# Tuning a minibinder against a bacterial DNA recombination protein

The target, a bacterial DNA recombination protein: MIKGDYEKLKDLAKYNVCFEHHTPLEVAWYGPEKCWVLRCDTCGYPDAITRQLSLTEEYRAGEPLPELIEDNIKKGIRRRAMQQGKQPTAVTFAGVPATDLATGELLSRETVVALVEYAKRYNLDPGRGHVVLMYSKPYITIDGYLWHARQTKVPYSLNARPMTTEEEKVYKIGVTDHGWLAEVSFTESGDKFNGIGIVTYDEMTARSSRDETKLRSPVVAAHPWQLAQKRSEWQALRRAFPIGETEEVQGEARD

The starting 65-residue minibinder: SKKRIRITFIIENPDGSETEIELPEYVSDDDDDDDDDEEELRRNFIDAPDLFGAENIRVVYELVE

Co-folded model of the target and the binder:
């Protein structure tokens, strides 16, 4: 049950919707506890109001967000409502998971604040998709590394291409695999940093261990050629423009 | 007491249309195989932001009984 001062709850209702039904919230008097609460018409009293708000509320309720991030969240919510021609729906903040993957529960306010602080520390913007959370750990996307590189103001070029036949032999790329090589070249020093991106036939075609009618990695299967390119560019950029102690996506073992 | 969770990526394409990618169902279990389930899903959450742009992705979670 979300309760509090009438004016604060009214402000919350202005920018938030019910998580479960994506319906507007209203401020209502709850007689048994003699307090003001947020209420969703579909859920009714008192149960629907007590549990969850959209990620947007957690961003606004946390430590001060950069003004740009908050403004982009508000614009994103308004734009989607206009496109759908319907009542606003609860949306995740762009690029930031709204819920814990394992349970479907909303990320805690503390977790959202930690993500924003992490992004701010490295001059990244979660609202622009530069950083996301995966299993409570931050992941810096390729867009984040591109932004980071631009902020250094060091002149460079990034080039990516499919591997040559000779490179495929060196890296043992099969005929059904996709191999890409990317290179960051610094204009002044002439230093070069290479990245390798591989998408294997197994990744594209393997079935889920729990449901053999479904692909294990449908995202990989959707655009494997383009994904190999992105993986190569990500690796080259990370090597050329390192950011702190960020865990690498492909380098982290769960075992 | 297992919970089955259906996860769908909804991706906004440049022309304003949407693409849906349904992931394998995640099974929340009290025991032993969480690492395997987490690893299986991890690639999808890692690759989608880089492939589609994180700002173009919504993630929908549904509890499946």
């Amino acid at each position: 049950m979300i309760k509090g001062d009438y004016e604060k709850l009214k402000d919350l209702a202005k920018y938030n919707v019910c998580f479960e039904h994506h319906t507007p919230l209203e401020v209502a008097w709850y007689g048994p506890e003699k307090c003001w609460v947020l209420r969703c018409d579909t859920c009714g009293y008192p149960d629907a109001i007590t549990r969850q708000l959209s990620l947007t509320e957690e961003y606004r309720a946390g430590e001060p967000l950069p003004e740009l991030i908050e403004d982009n969240i508000k614009k994103g919510i308004r734009r989607r409502a206009m496109q759908q021609g319907k009542q606003p729906t609860a949306v995740t903040f762009a690029g930031v998971p709204a819920t814990d993957l394992a349970t479907g529960e909303l990320l805690s306010r503390e977790t959202v604040v930690a993500l924003v602080e992490y992004a701010k520390r490295y001059n990244l913007d979660p609202g622009r998709g530069h950083v996301v959370l995966m299993y409570s750990k931050p992941y810096i996307t390729i867009d984040g590394y591109l932004w980071h590189a631009r902020q250094t103001k060091v002149p460079y070029s990034l080039n990516a291409r499919p591997m040559t036949t000779e490179e495929e032999k060196v890296y043992k790329i099969g005929v059904t695999d996709h191999g890409w090589l990317a290179e960051v070249s610094f204009t002044e020093s002439g230093d070069k940093f290479n990245g390798i991106g591989i998408v294997t036939y197994d990744e594209m075609t393997a079935r889920s261990s729990r449901d053999e009618t479904k692909l294990r990695s449908p995202v990989v299967a959707a655009h494997p050629w383009q994904l190999a390119q992105k993986r190569s560019e990500w690796q080259a950029l990370r090597r050329a423009f390192p950011i702190g102690e960020t865990e690498e996506v492909q380098g982290e073992a769960r075992d | 007491s297992k919970k089955r969770i259906r996860i769908t990526f909804i991706i906004e394409n440049p022309d304003g249309s949407e693409t849906e990618i349904e992931l394998p169902e995640y099974v929340s279990d009290d025991d032993d195989d969480d690492d395997d389930d987490e690893e299986e899903l991890r690639r999808n959450f890692i690759d989608a932001p880089d492939l589609f742009g994180a700002e173009n992705i919504r993630v929908v979670y549904e509890l499946v009984e």

Nothing here is measured: structures and outcomes alike are computed predictions.

The site combines a largely hydrophobic stretch (target P218, V219, H223 and L227), a second patch (L101, M134, Y135 and Y139) and the basic residues R210, K214 and R231. The binder's helix supplies most of the starting contacts, helped by its strands and loops. All mutations are in the binder.

## Mutant 1

E to R at position 38 with D to L at position 50 signals a predicted affinity gain. Binder D50 hydrogen-bonds to target Y139 and the I142 backbone; leucine instead packs against target I142, L227, R231 and W234. Position 38 touches target Y135 either way. Hydrophobic burial plausibly outweighs the lost hydrogen bonds, though neither mutation is tested alone. Both carry forward.

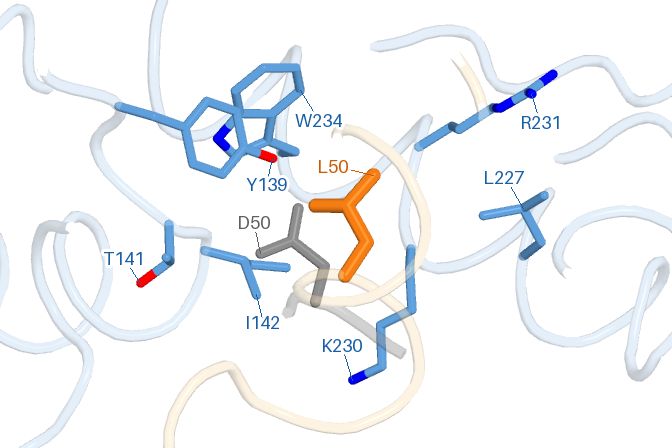
D to L at position 50 near target I142, L227 and W234, with the old side chain gray, the new orange and target residues blue. Throughout, dashed lines are the polar contacts of just the one model drawn; the description keeps to bonds found in a majority of the models.

## Mutant 2

With R to K at position 6, A to E at 48 and E to L at 55, the predicted interaction suffers badly. No reliable pose emerges. Binder A48 rests on target V219, so glutamate may force charge onto a hydrophobic surface, although the other mutations could contribute. None is kept.

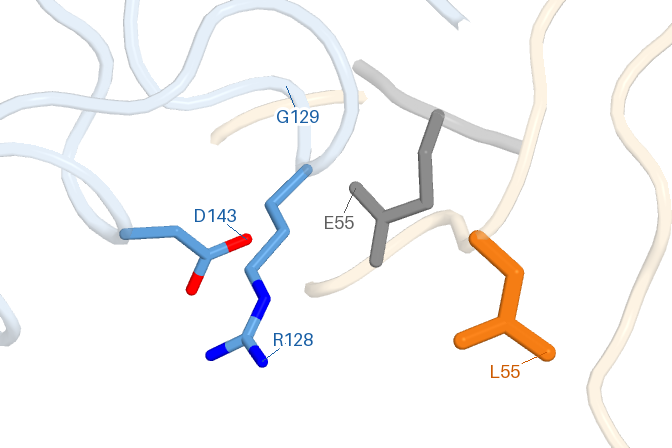
E to L at position 55, overlaid on the earlier pose near target R128, G129 and D143.

## Mutant 3

When R to E at position 43, L to D at 50 and Y to H at 61 enter the best design so far, predicted binding weakens. In a shifted pose, binder E43 and D50 form salt bridges with target R231 and K230 respectively. However, position 50 leaves target L227 and W234, and position 61 loses hydrogen bonds to the target backbone at L101 and T103. The new charge pairs apparently cannot compensate, and the mutant is dropped.

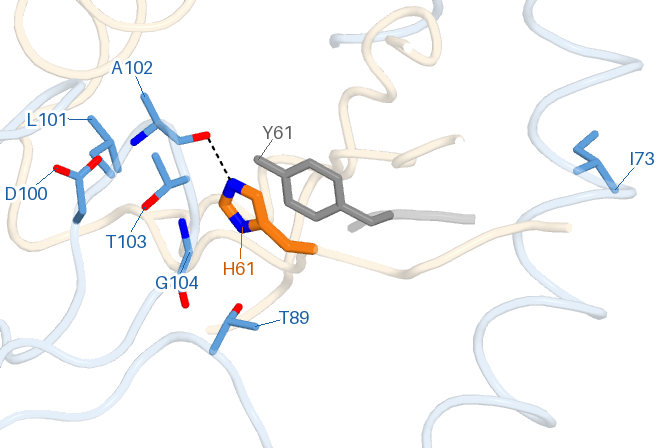
Y to H at position 61 beside target L101 through G104.

## Mutant 4

Next come F to W at position 45 and D to Y at 47. This binder is predicted to bind far more weakly, has no dependable pose and is discarded. Binder F45 sits against target L101 and A102, where tryptophan may be too large, and tyrosine cannot replace binder D47's salt bridge to target R231.

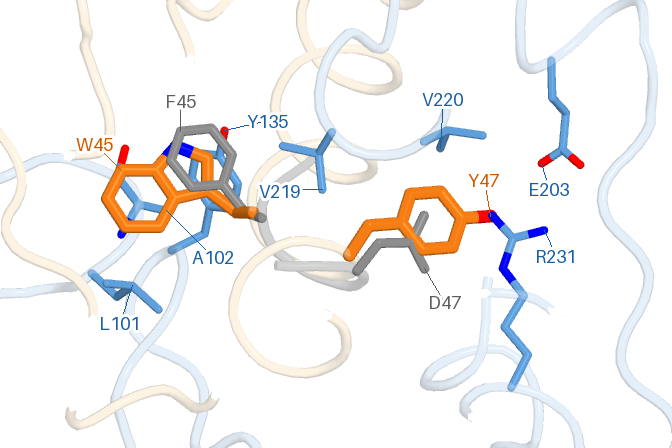
F to W at position 45 and D to Y at 47, overlaid on the earlier pose near target L101, A102 and R231.

## Mutant 5

The computed effect of T to L at position 8 and I to T at 46 is unfavorable, so neither stays. Position 8 remains off the interface. As the pose shifts, binder T46 keeps its backbone hydrogen bond to target Y139 and adds packing with target M134 and Y139. These contacts do not explain the loss.

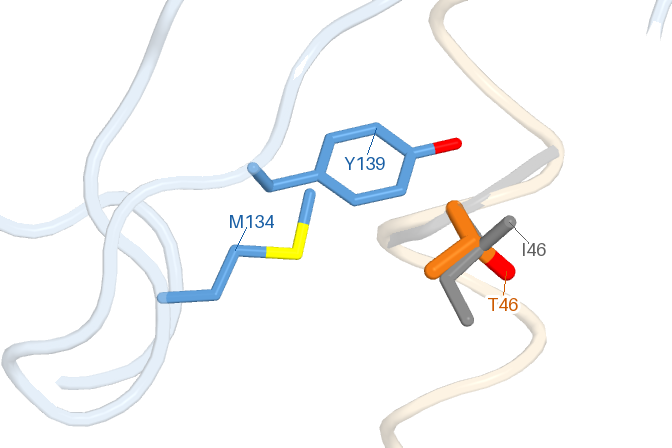
I to T at position 46 near target M134 and Y139, with the old binder overlaid on the new pose.

## Mutant 6

E to I at position 20, D to Y at 47 and R to S at 58 signal a large predicted affinity loss and are rejected. The binder cannot be placed reliably. Positions 20 and 58 have little or no target contact beforehand, so suspicion falls on the tyrosine shared with mutant 4.

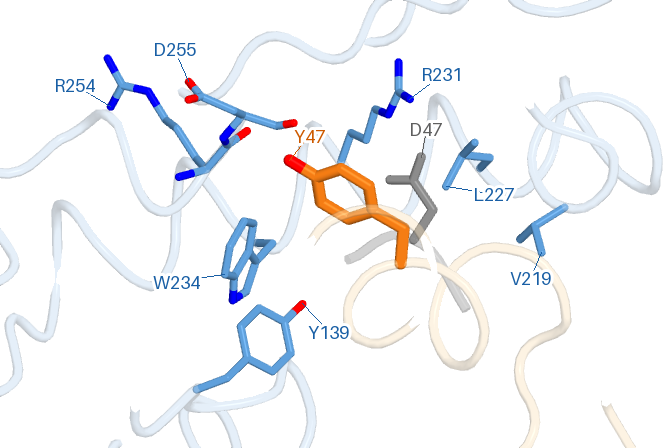
D to Y at position 47, overlaid on the earlier pose near target V219, L227 and R231.

## Mutant 7

With E to Y at position 22, L to A at 51 and F to Y at 52, the modelled interaction suffers severely, leaving the pose uncertain. The mutations remove the acid paired with target K214, shrink a side chain touching target V219, H223, Q226 and L227, and add a hydroxyl near target H223. Any could matter, and none is kept.

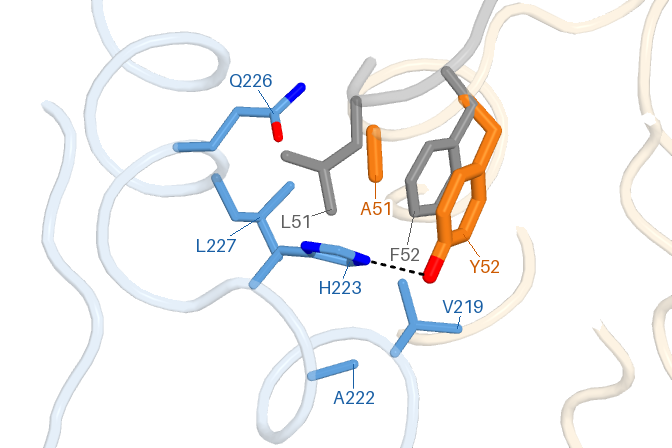
L to A at position 51 and F to Y at 52 near target V219, H223 and L227.

## Mutant 8

When E to D at position 25 and E to R at 55 are introduced, predicted binding is greatly weakened, with no trustworthy pose. Binder E25 only grazes target R210, and arginine at 55 might have relieved repulsion from target D143, so the old contacts offer no clear explanation. Both are dropped.

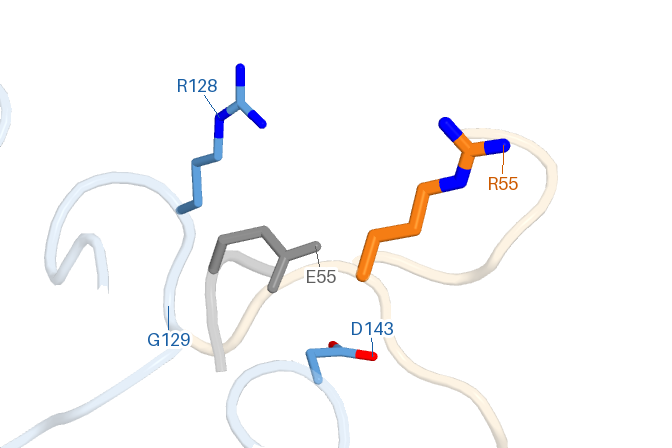
E to R at position 55, overlaid on the earlier pose near target R128 and D143.

## Mutant 9

Now consider R to M at position 38 and F to W at 45. This binder is expected to bind far more weakly and is set aside. The pose moves, position 38 leaves target Y135, and tryptophan only brushes target L101, where phenylalanine packs against both L101 and A102. As in mutant 4, the larger ring may not fit.

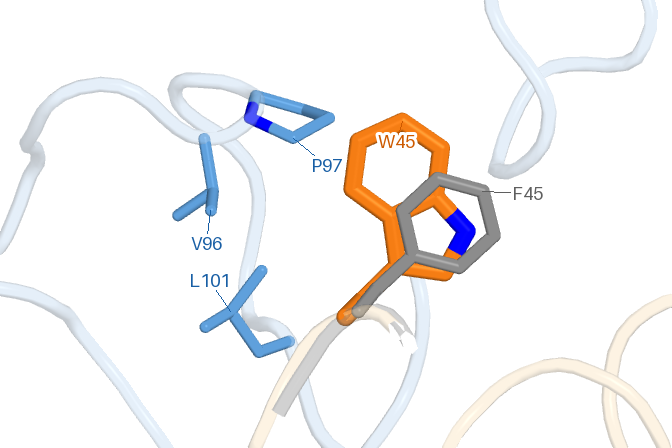
F to W at position 45 near target V96, P97 and L101, with the old binder overlaid on the new pose.

## Mutant 10

The predicted effect of E to R at position 12 and P to Y at 49 on binding is favorable. Position 12 makes no lasting contact, while position 49 trades target Y139 for L101, V132 and T141. The pose shifts, and binder V59 gains a backbone hydrogen bond with target T89. Replacing proline may steady the helix as well as add packing. Both mutations carry forward.

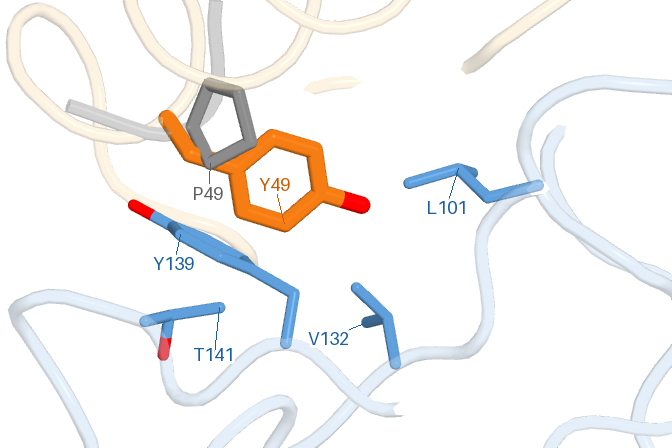
P to Y at position 49 among target L101, V132, Y139 and T141.

## Mutant 11

D to E at position 37 with R to A at 38 points to a predicted affinity loss. Both positions keep their partners, target R210 and Y135 respectively, but binder V59 loses its bond to target T89. That loss, or alanine's smaller packing surface, may be responsible. Neither mutation stays.

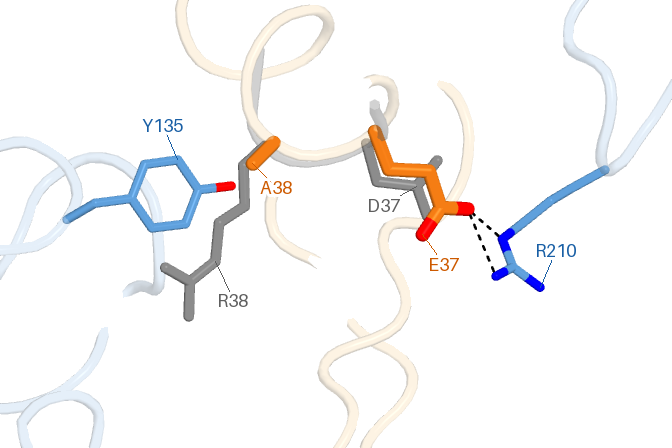
D to E at position 37 and R to A at 38 near target R210 and Y135, with the old binder overlaid on the new pose.

## Mutant 12

With L to W at position 23 and A to E at 54, the computed interaction suffers heavily, and no convincing pose remains. Binder L23 lies against target P218, while binder A54 touches target G129 and hydrogen-bonds through its backbone to target D143. Extra bulk at either spot, or another acid near D143, could be disruptive. Both are rejected.

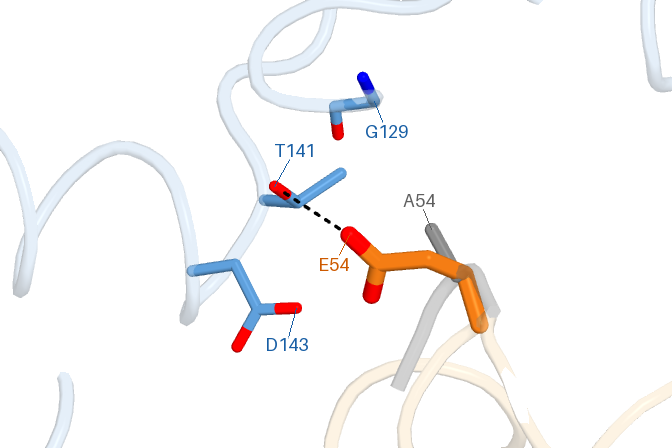
A to E at position 54 near target G129, T141 and D143.

## Mutant 13

When Y to I at position 49, L to V at 51 and R to Q at 58 are introduced, predicted binding improves. Binder I49 retains only target T141, and binder Q58 releases target T89. Binder V51 keeps target H223 and L227, adding packing with V219 and a backbone hydrogen bond to Q226. Binder F52 also reaches target V219 as the pose shifts, so smaller side chains may let the helix settle better. All three carry forward.

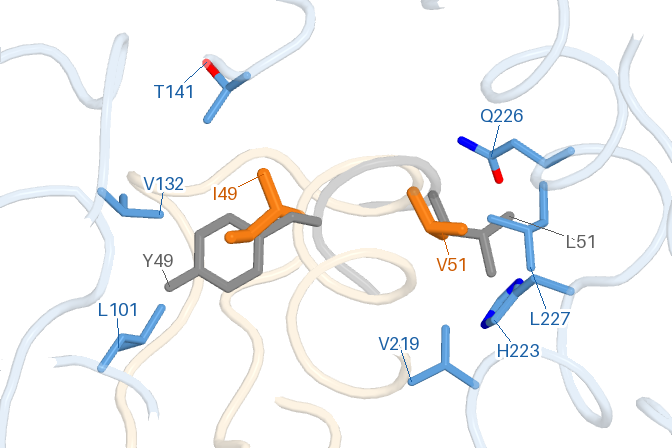
L to V at position 51 and Y to I at 49 near target T141, V219, H223 and L227.

## Mutant 14

Here the mutations are E to V at position 40 and Y to H at 61. This binder is predicted to bind about as strongly as the best design so far, which stays. Position 40 loses its salt bridge to target R210, while histidine adds hydrogen bonds to the target backbone at A102 and G104. The effects may cancel.

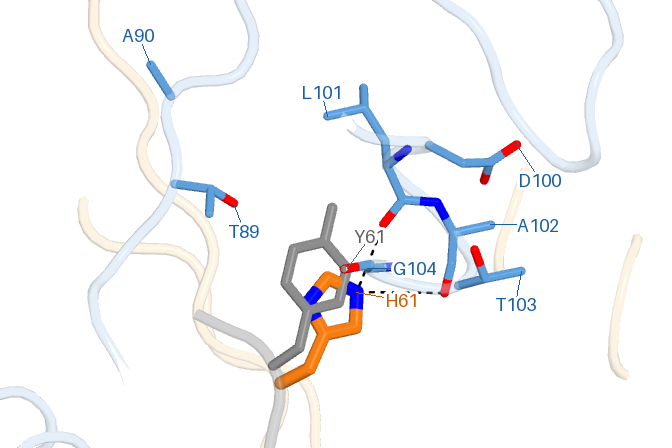
Y to H at position 61 beside target L101 through G104.

## Mutant 15

The modelled effect of Y to L at position 26, R to E at 38 and I to N at 46 is unfavorable. In a shifted pose, position 26 loses its hydrogen bond to target Y135 and position 46 leaves target M134, while position 38 still touches Y135. A looser hold on this patch is a plausible cause. None is kept.

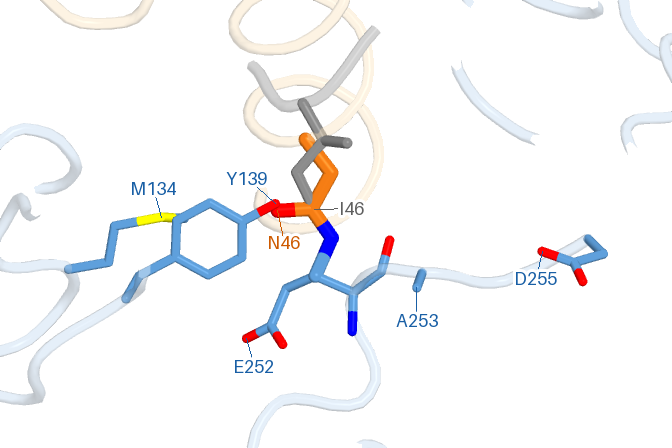
I to N at position 46 near target M134 and Y139.

## Mutant 16

F to L at position 45, I to L at 57 and Q to R at 58 signal little change in predicted affinity and are not adopted. Although the pose shifts, binder L45 preserves packing with target L101, A102 and M134, suggesting that an aromatic ring is unnecessary. Positions 57 and 58 make only glancing contacts.

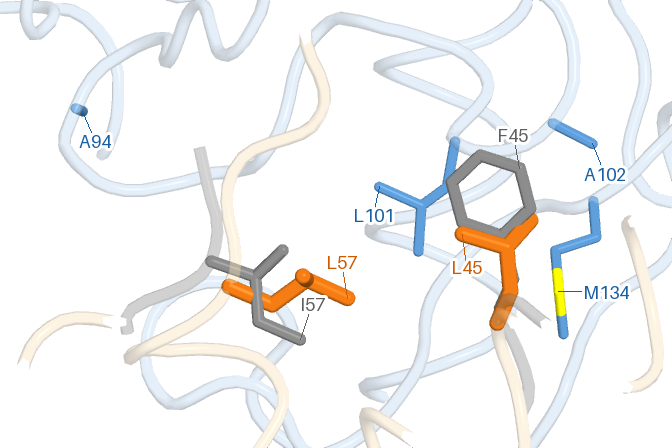
F to L at position 45 and I to L at 57 near target L101, A102 and M134.

## Mutant 17

With E to I at position 18 and E to D at 25, the predicted interaction is essentially unaffected, and neither is adopted. Position 18 stays off the interface. The pose shifts: binder D25 gains a salt bridge to target K214, while binder L41 leaves target A102. This tolerance hints that mutant 8's trouble lies at position 55, though the backgrounds differ.

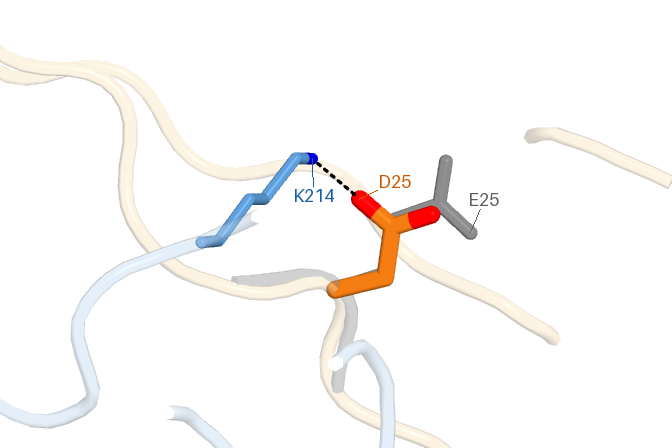
E to D at position 25 beside target K214.

## Mutant 18

When G to I at position 53 and E to D at 55 are introduced, predicted binding is sharply weakened, and the pose becomes unreliable. Both loop positions start near target D143. Isoleucine may crowd the site or prevent a turn that glycine allows, but the shorter acid could also matter. Both are dropped.

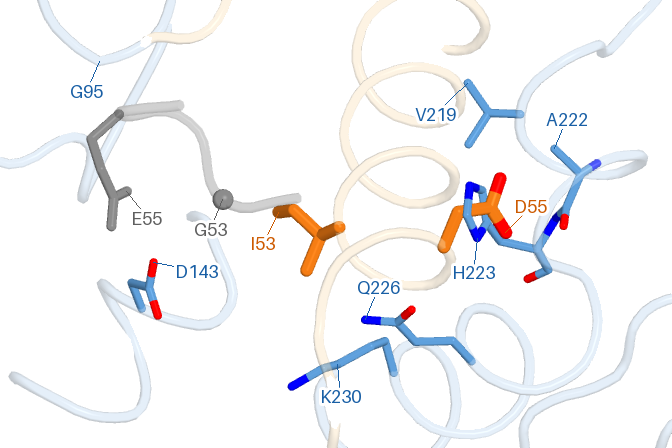
G to I at position 53 and E to D at 55, overlaid on the earlier pose near target D143, H223 and Q226.

## What the predictions favor

The best design overall is mutant 13: SKKRIRITFIIRNPDGSETEIELPEYVSDDDDDDDDDREELRRNFIDAILVFGAENIQVVYELVE

It carries R12, R38, I49, L50, V51 and Q58, has a confidently modelled interface and is predicted to bind far better than the start.

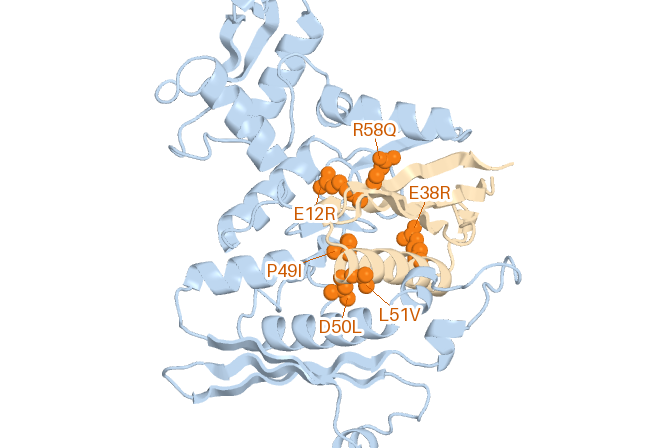
The final complex, with the target pale blue, the binder pale orange and side chains that differ from the start as orange spheres.

Because every mutant combines mutations, preferences at single positions are inferences. The predictions favor a binder helix with a hydrophobic face of moderately sized side chains: leucine at 50 against target I142, L227 and W234; valine at 51 and phenylalanine at 52 against target V219 and H223; phenylalanine or leucine at 45 against target L101; and isoleucines at 46 and 49 against target M134 and T141 respectively.

Around that face, they favor binder D47 paired with target R231, acids facing target R210 and K214, and binder Y26 and R38 beside target Y135. Extra salt bridges do not guarantee a gain.

They disfavor tryptophan at binder position 45, tyrosine at 47, polar replacements at 46, 48 and 50, and alanine at 51. The binder's G53, A54 and E55 loop is best left intact, since every mutant that alters it is predicted to fare far worse.